# Substitutions in a minibinder for cytochrome c

The target was cytochrome c from Hyphomicrobiales.

Target sequence: MKRTLFVAGLVAFGVTAAIAQSNKVEQRQALMKEMGAQSRTLGGMLRGQAPFDAAQVQAGLKVFAENAQKAGPLFTEDTKGAEKTAALPALWDSKAQFDSILAKFGQDAQAAMASIKDEATMKAELPKVLQNCGTCHQTFRKS

Starting binder: QYLYSREEQKEMLKMFKDFFEENEELSEEHGMDLSQFDEFEDSDEDSDEAYKMFEELMQKAFNAFFDYIEKEMDEFFDDD

Computed backbone of the complex, before any changes:
Amino acid sequence: MKRTLFVAGLVAFGVTAAIAQSNKVEQRQALMKEMGAQSRTLGGMLRGQAPFDAAQVQAGLKVFAENAQKAGPLFTEDTKGAEKTAALPALWDSKAQFDSILAKFGQDAQAAMASIKDEATMKAELPKVLQNCGTCHQTFRKS
Amino acid sequence: QYLYSREEQKEMLKMFKDFFEENEELSEEHGMDLSQFDEFEDSDEDSDEAYKMFEELMQKAFNAFFDYIEKEMDEFFDDD
């Protein structure tokens, strides 16, 4: 019996690495989908399509703050060439700028949780939070 | 009495003015005239007519801004 643990170990190790790369791309896509759903809910309130709901505003801002912190570490170099990614290679060329925009977005969302109390403060403050989405996407996302 | 002070009105419109200056294609697509934002910012008039102008500018800005945000967010879902 000449079949060795080395062959089985190498195959298992290689499959584990491929699964880890795919998980990072899927995880950040899931984080973005959560934020998109919250953005549409909040946009509906801002446009008068749904009544103001302070609990929904707080919930959406919490998702923005949490997911902004979770997303940055998932953009590792080994995911730069992933076929399913919507991220442009420029993201990794300017990772510090990308991380800074994410940090500002999370900080702005957290500050808005403290400042938004009613429909008036939501209309004044929420667009500032959402502007960060456009800043990031214009630079680092495929059209 | 107005929902927002004159100072608050100027701050809210300034945020959108700065955004649309950085996104000129969006401003052109929605027919936004940024000189109206400048005219409001340069005026110290605090009247019913000035507040009506504020509300009209803000409505245009909300419409254009949230059309932009929806497009950005919908593109995430369409990529799947």

All structures and binding effects described here were computed, not measured.

## Helix 1 and the tail

The first mutant, M15F/F77H, was expected to enhance affinity and became the reference. In binder helix 1, Met15 had touched only target Pro127, whereas the broader phenylalanine ring also reached Lys128 and Gln131. In the binder's tail, His77 gave up Phe77's packing against target Lys33, Gly36 and Arg40. The ring at 15 may have outweighed that loss, but neither substitution was tested alone.

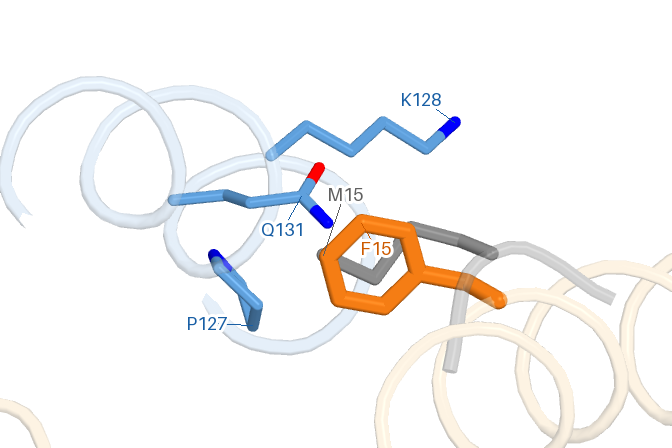
M15F beside target Pro127, Lys128 and Gln131, with the old side chain gray, the new one orange and target residues blue. Throughout, dashed lines are the polar contacts of just the one model drawn; some don't hold up in repeat predictions, and the text doesn't count them.

D74N left predicted affinity about the same and was not kept. In the reference, tail residue Asp74 had no steady target contact. Asn74 packed on target Gly36 and hydrogen-bonded to Arg40, to no evident benefit.

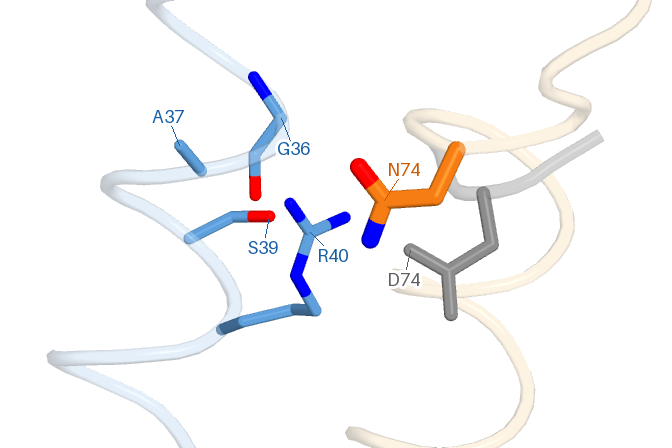
D74N near target Gly36 and Arg40.

## Helix 4 and its surroundings

With E72K/F76M, predicted affinity decreased, so the reference stood. Glu72 in binder helix 4 had formed a salt bridge with target Arg141. Lys72 contacted target His137 and Gln138 instead, and its positive charge may have been unwelcome near the arginine. Met76 reached Arg141 where Phe76 had held no steady contact, but binder Met73 lost its packing on target Met35 and Cys133.

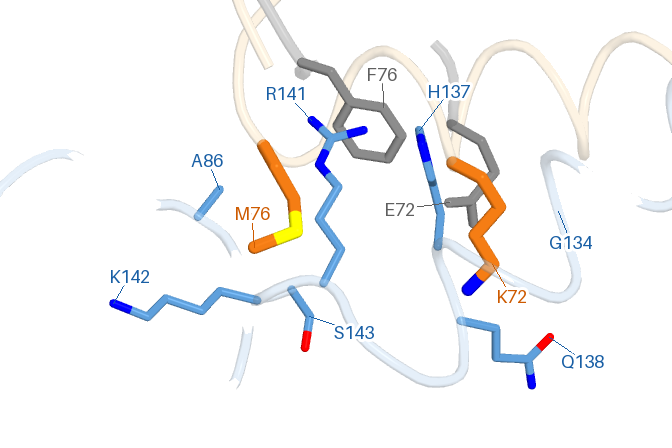
E72K/F76M near target His137, Gln138 and Arg141.

M73E was expected to reduce affinity sharply and was discarded. Met73 had rested against target Met35, Gly36 and Cys133, and with glutamate the complex could no longer be modelled confidently. This largely nonpolar patch probably could not repay the cost of stripping water from a charged group.

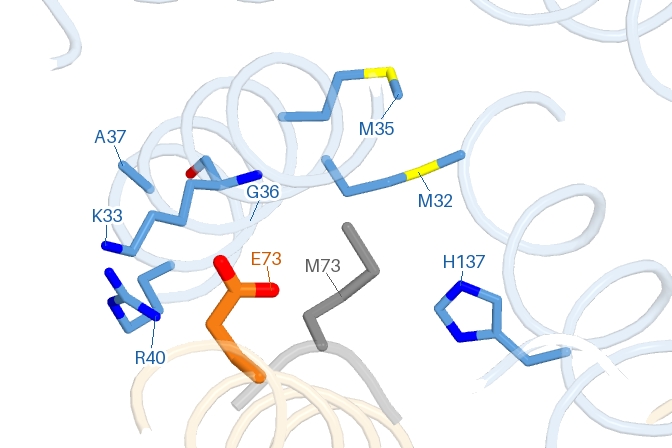
M73E beside target Met35 and Gly36.

Predicted affinity increased with F62L, which became the new reference. Binder Phe62 had packed on target Leu46 and Lys123, while leucine kept only Lys123, and binder Phe65 lost touch with target Gln131. The smaller side chain may have fitted more comfortably, but the contacts did not explain the gain.

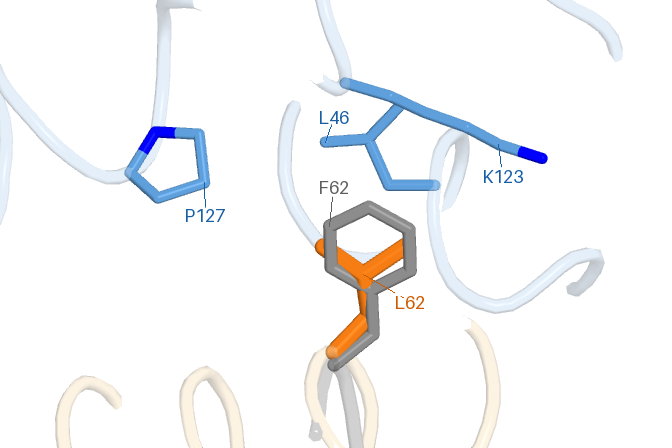
F62L with target Leu46, Lys123 and Pro127.

F19L/Y68R lowered predicted affinity and was dropped. Binder Phe19 had packed on target Gln131, and Tyr68 had lain against target Gly134 while hydrogen-bonding to Gln138. Leu19 and Arg68 only grazed those respective glutamines, and binder Asn23 lost its hydrogen bond to Gln138. Removing the rings likely left this stretch of target helix poorly covered.

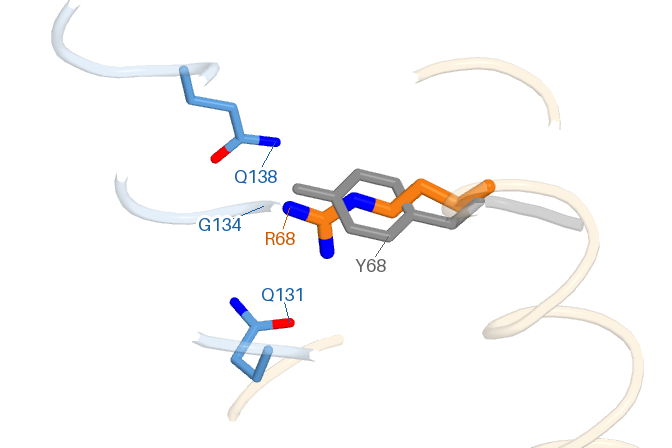
Y68R near target Gln131, Gly134 and Gln138.

F66M/E72A made little difference to predicted affinity and was set aside. In helix 4, Met66 preserved Phe66's packing on target Gly43, Leu46, Arg47 and Leu130, though not Leu126. Ala72 traded the salt bridge to target Arg141 for a backbone hydrogen bond with His137. Either the bridge was dispensable or other changes offset its loss.

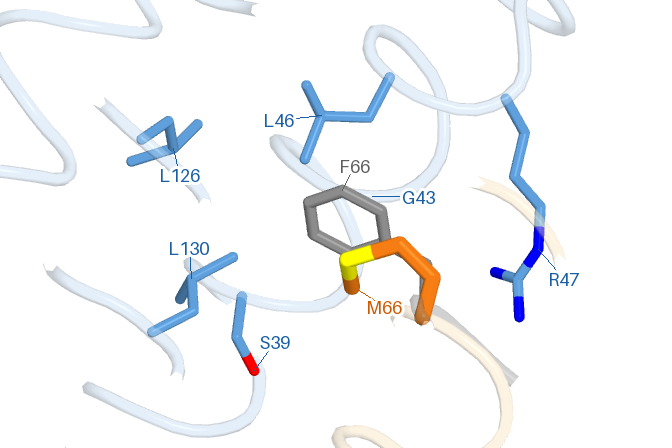
F66M among target Gly43, Leu46, Arg47, Leu126 and Leu130.

## The terminal loops and helix 4

Y4H/D67E was expected to reduce affinity and was not retained. In the binder's N-terminal loop, His4 still packed on target Ala120 but lacked Tyr4's hydrogen bond to its backbone. In helix 4, lengthening Asp67 to glutamate broke the salt bridge with target Arg47, a reminder that charge pairing depends on geometry. Binder Leu62 and Phe66 also lost packing, so the cause was not isolated.

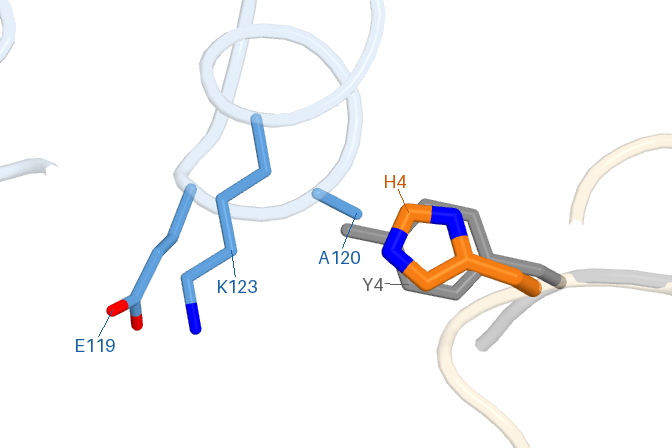
Y4H beside target Glu119, Ala120 and Lys123.

F66M/D80Q raised predicted affinity and took over as the reference. Met66 packed on target Gly43, Leu46 and Leu130, releasing Phe66's contacts with Arg47 and Leu126. The binder's last residue only brushed the target as either aspartate or glutamine. As in the earlier Met66 mutant, binder Gln59 gained a hydrogen bond to the backbone of target Leu46, and Phe65 regained target Gln131. Flexible methionine may have let the helix settle, although its different partners prevented assigning credit.

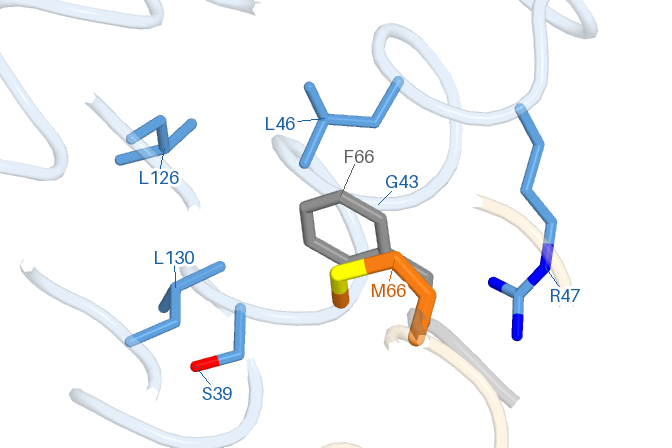
F66M with target Gly43, Leu46 and Leu130 nearby.

Predicted affinity decreased steeply with F15N/E72F, which was rejected. Small, polar Asn15 barely reached target Lys128, abandoning Phe15's spread across Pro127, Lys128 and Gln131. Binder Phe72 kept Glu72's packing on target Gly134 and His137 but lost its backbone hydrogen bonds and the Arg141 salt bridge. Since a mutant with Ala72 had tolerated losing that bridge, position 15 was a plausible, unconfirmed source of the decline.

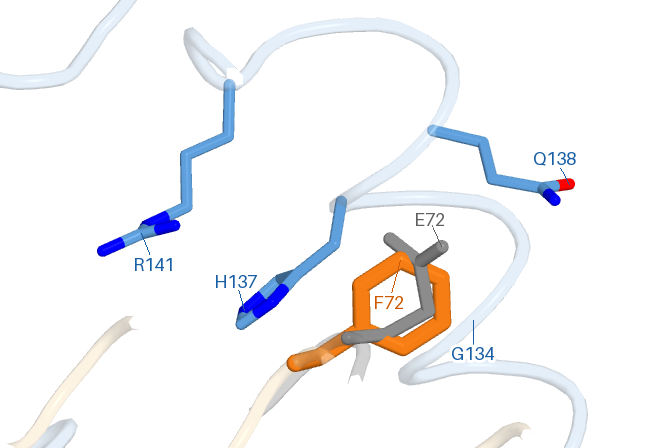
E72F near target Gly134, His137, Gln138 and Arg141.

Y68F was expected to leave affinity essentially unchanged, and the reference kept tyrosine. Removing the hydroxyl cost the binder hydrogen bonds to target Gln138 and the Gly134 backbone, but the ring packed on both residues. Alongside the Arg68 mutant, this suggested that the ring mattered more than its hydroxyl.

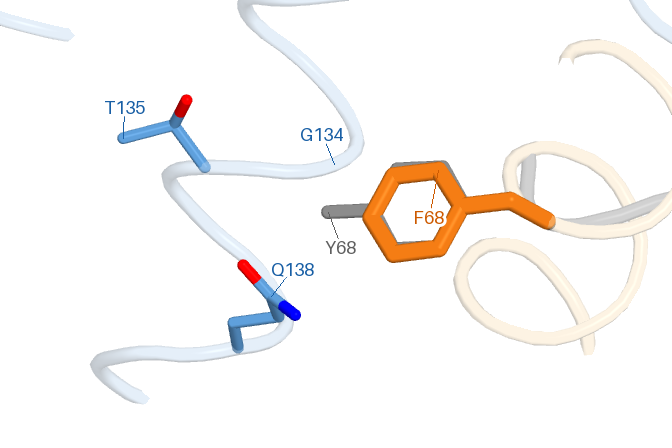
Y68F against target Gly134 and Gln138.

H77W/D79K also had little effect on predicted affinity and was not adopted. In the tail, His77 had only skimmed target Arg141, whereas the larger Trp77 packed on Gln29 and Met32. Lys79 lost Asp79's contacts with target Gln29, Thr85 and Ala86. The changes may have cancelled, or these tail contacts may have contributed little.

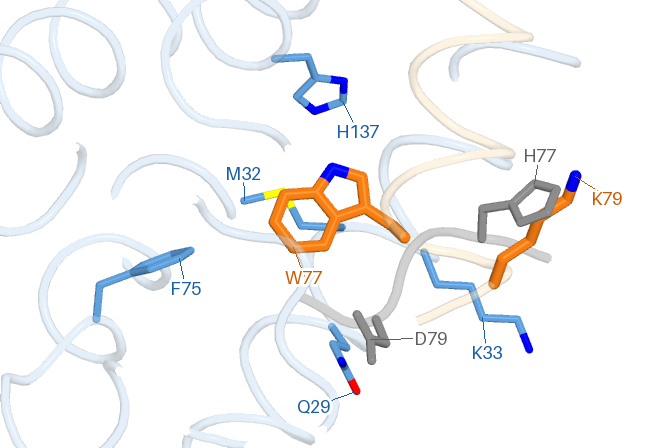
H77W/D79K near target Gln29, Met32 and Lys33, with the old binder overlaid on the new pose.

## The surface around target Lys123, Pro127 and Leu130

F16R/N23V caused a large decrease in predicted affinity and was discarded. Binder Phe16 had packed on target Pro127, and Asn23 had lightly touched Gln138; neither replacement held a steady contact. Binder Met12 and Phe15 lost packing too, suggesting that a charged residue in this hydrophobic cluster unsettled helix 1, though Val23 could have contributed.

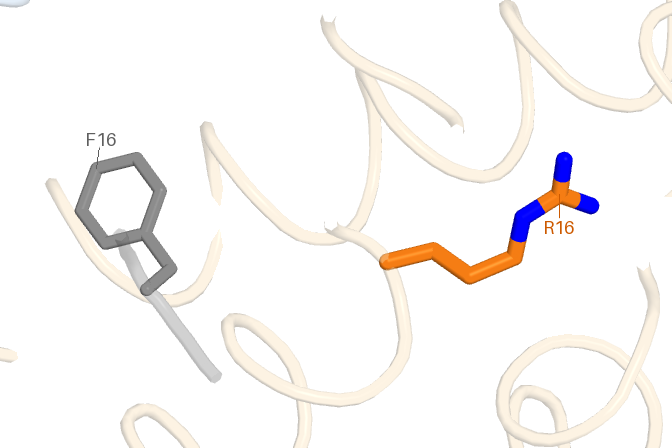
F16R, with the old binder overlaid on the new pose and no target residue close enough to draw.

Q59D/I69W was expected to reduce affinity greatly, leaving the reference in place. In helix 4, the shorter Asp59 lost Gln59's hydrogen bond to the backbone of target Leu46. Ile69 had packed on target Leu130, but Trp69 met Ser39 and Cys133 instead. The binder shifted, and its Met12 and Leu62 lost packing, perhaps because tryptophan was too bulky for the space.

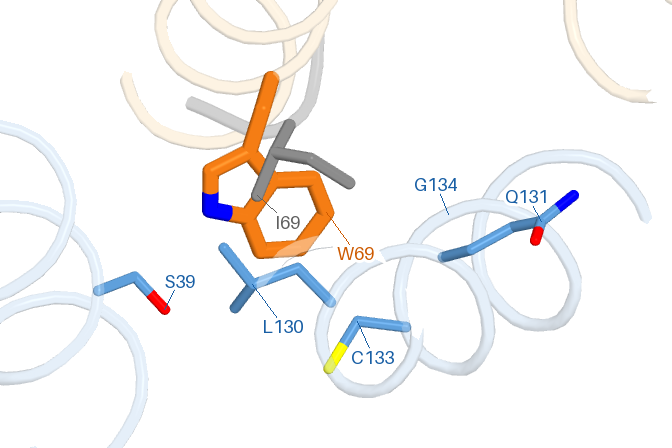
I69W among target Ser39, Leu130 and Cys133.

For L62E/D78E, predicted affinity decreased, and the pair was dropped. In this reference, binder Leu62 packed on both target Leu46 and Lys123. Glu62 kept the former and made a salt bridge with the latter, while binder Gln59 lost its hydrogen bond. Tail position 78 had no steady contact either way. The new bridge probably did not compensate for placing a charge beside a leucine.

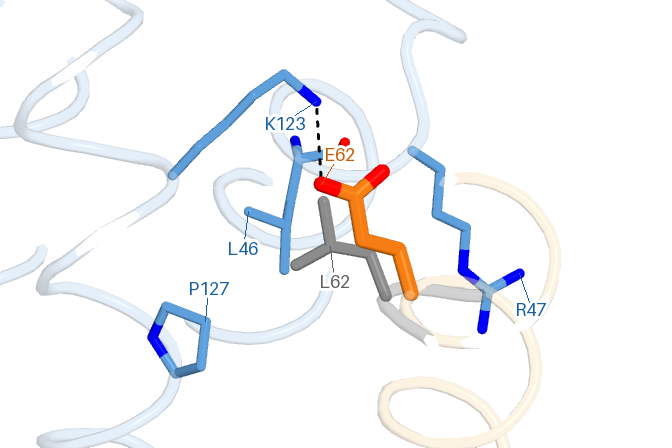
L62E with target Leu46 and Lys123.

## The chain ends

Predicted affinity held roughly steady with Y4W, so Tyr4 stayed. Tryptophan preserved the binder's packing and hydrogen bond at target Ala120 and also reached Lys123. Both large aromatics thus supplied the bond that histidine had missed, but the extra surface brought no clear gain.

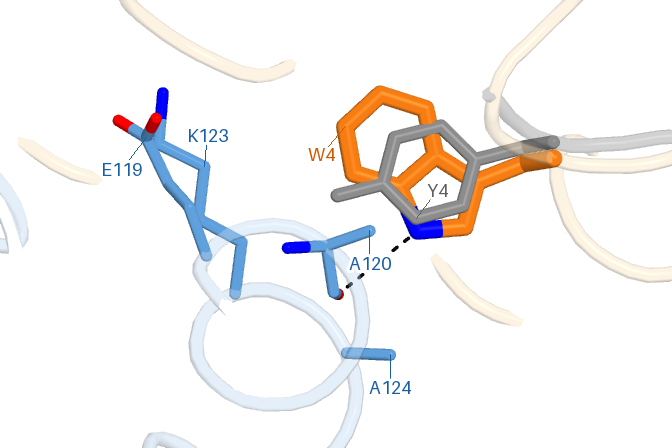
Y4W beside target Ala120 and Lys123.

Q80N was likewise expected to have little effect on affinity and was not kept. The binder's terminal Gln80 had faintly touched target Gln29, Ala86 and Arg141, while the shorter asparagine made no steady contact. Those glancing contacts apparently mattered little.

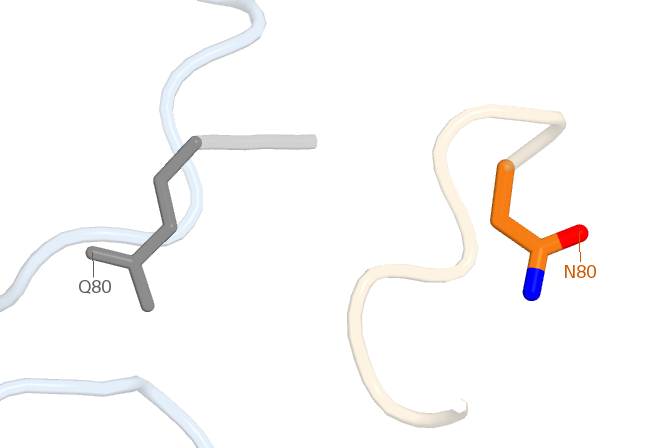
Q80N, with the old binder overlaid on the new pose and no target residue near enough to show.

## The whole interface

The best design carried M15F, F62L, M66 in place of Phe66 (F66M), F77H and D80Q. Its predicted affinity was far higher than that of the starting binder, and its interface was modelled with confidence.

Final binder: QYLYSREEQKEMLKFFKDFFEENEELSEEHGMDLSQFDEFEDSDEDSDEAYKMFEELMQKALNAFMDYIEKEMDEFHDDQ

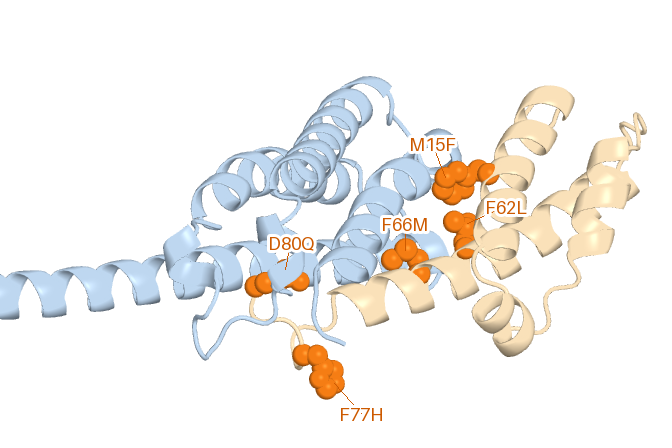
The final complex, with the target pale blue, the binder pale orange and side chains that differ from the start as orange spheres.

The predictions favored a hydrophobic face built from binder helices 1 and 4. It included phenylalanines at 15, 16 and 65 around target Pro127, Leu62 near target Leu46 and Lys123, and Met66 and Ile69 against target Leu130. The clearest single preferences were leucine over phenylalanine at 62 and methionine over glutamate at 73, facing target Met35 and Cys133.

Around that face, the favored binder had tyrosine or tryptophan at 4 and tyrosine or phenylalanine at 68. It kept Gln59 bonded to the target backbone, Asp67 and Glu70 paired with target Arg47, and Glu72 near target Arg141. The tail tolerated changes at 74, 77, 79 and 80.

The predictions argued most directly against a charge at binder position 73. On the weaker evidence of paired substitutions, they also discouraged charges at 16 and 62, a small polar residue at 15, arginine at 68, lysine at 72 and a bulky ring at 69.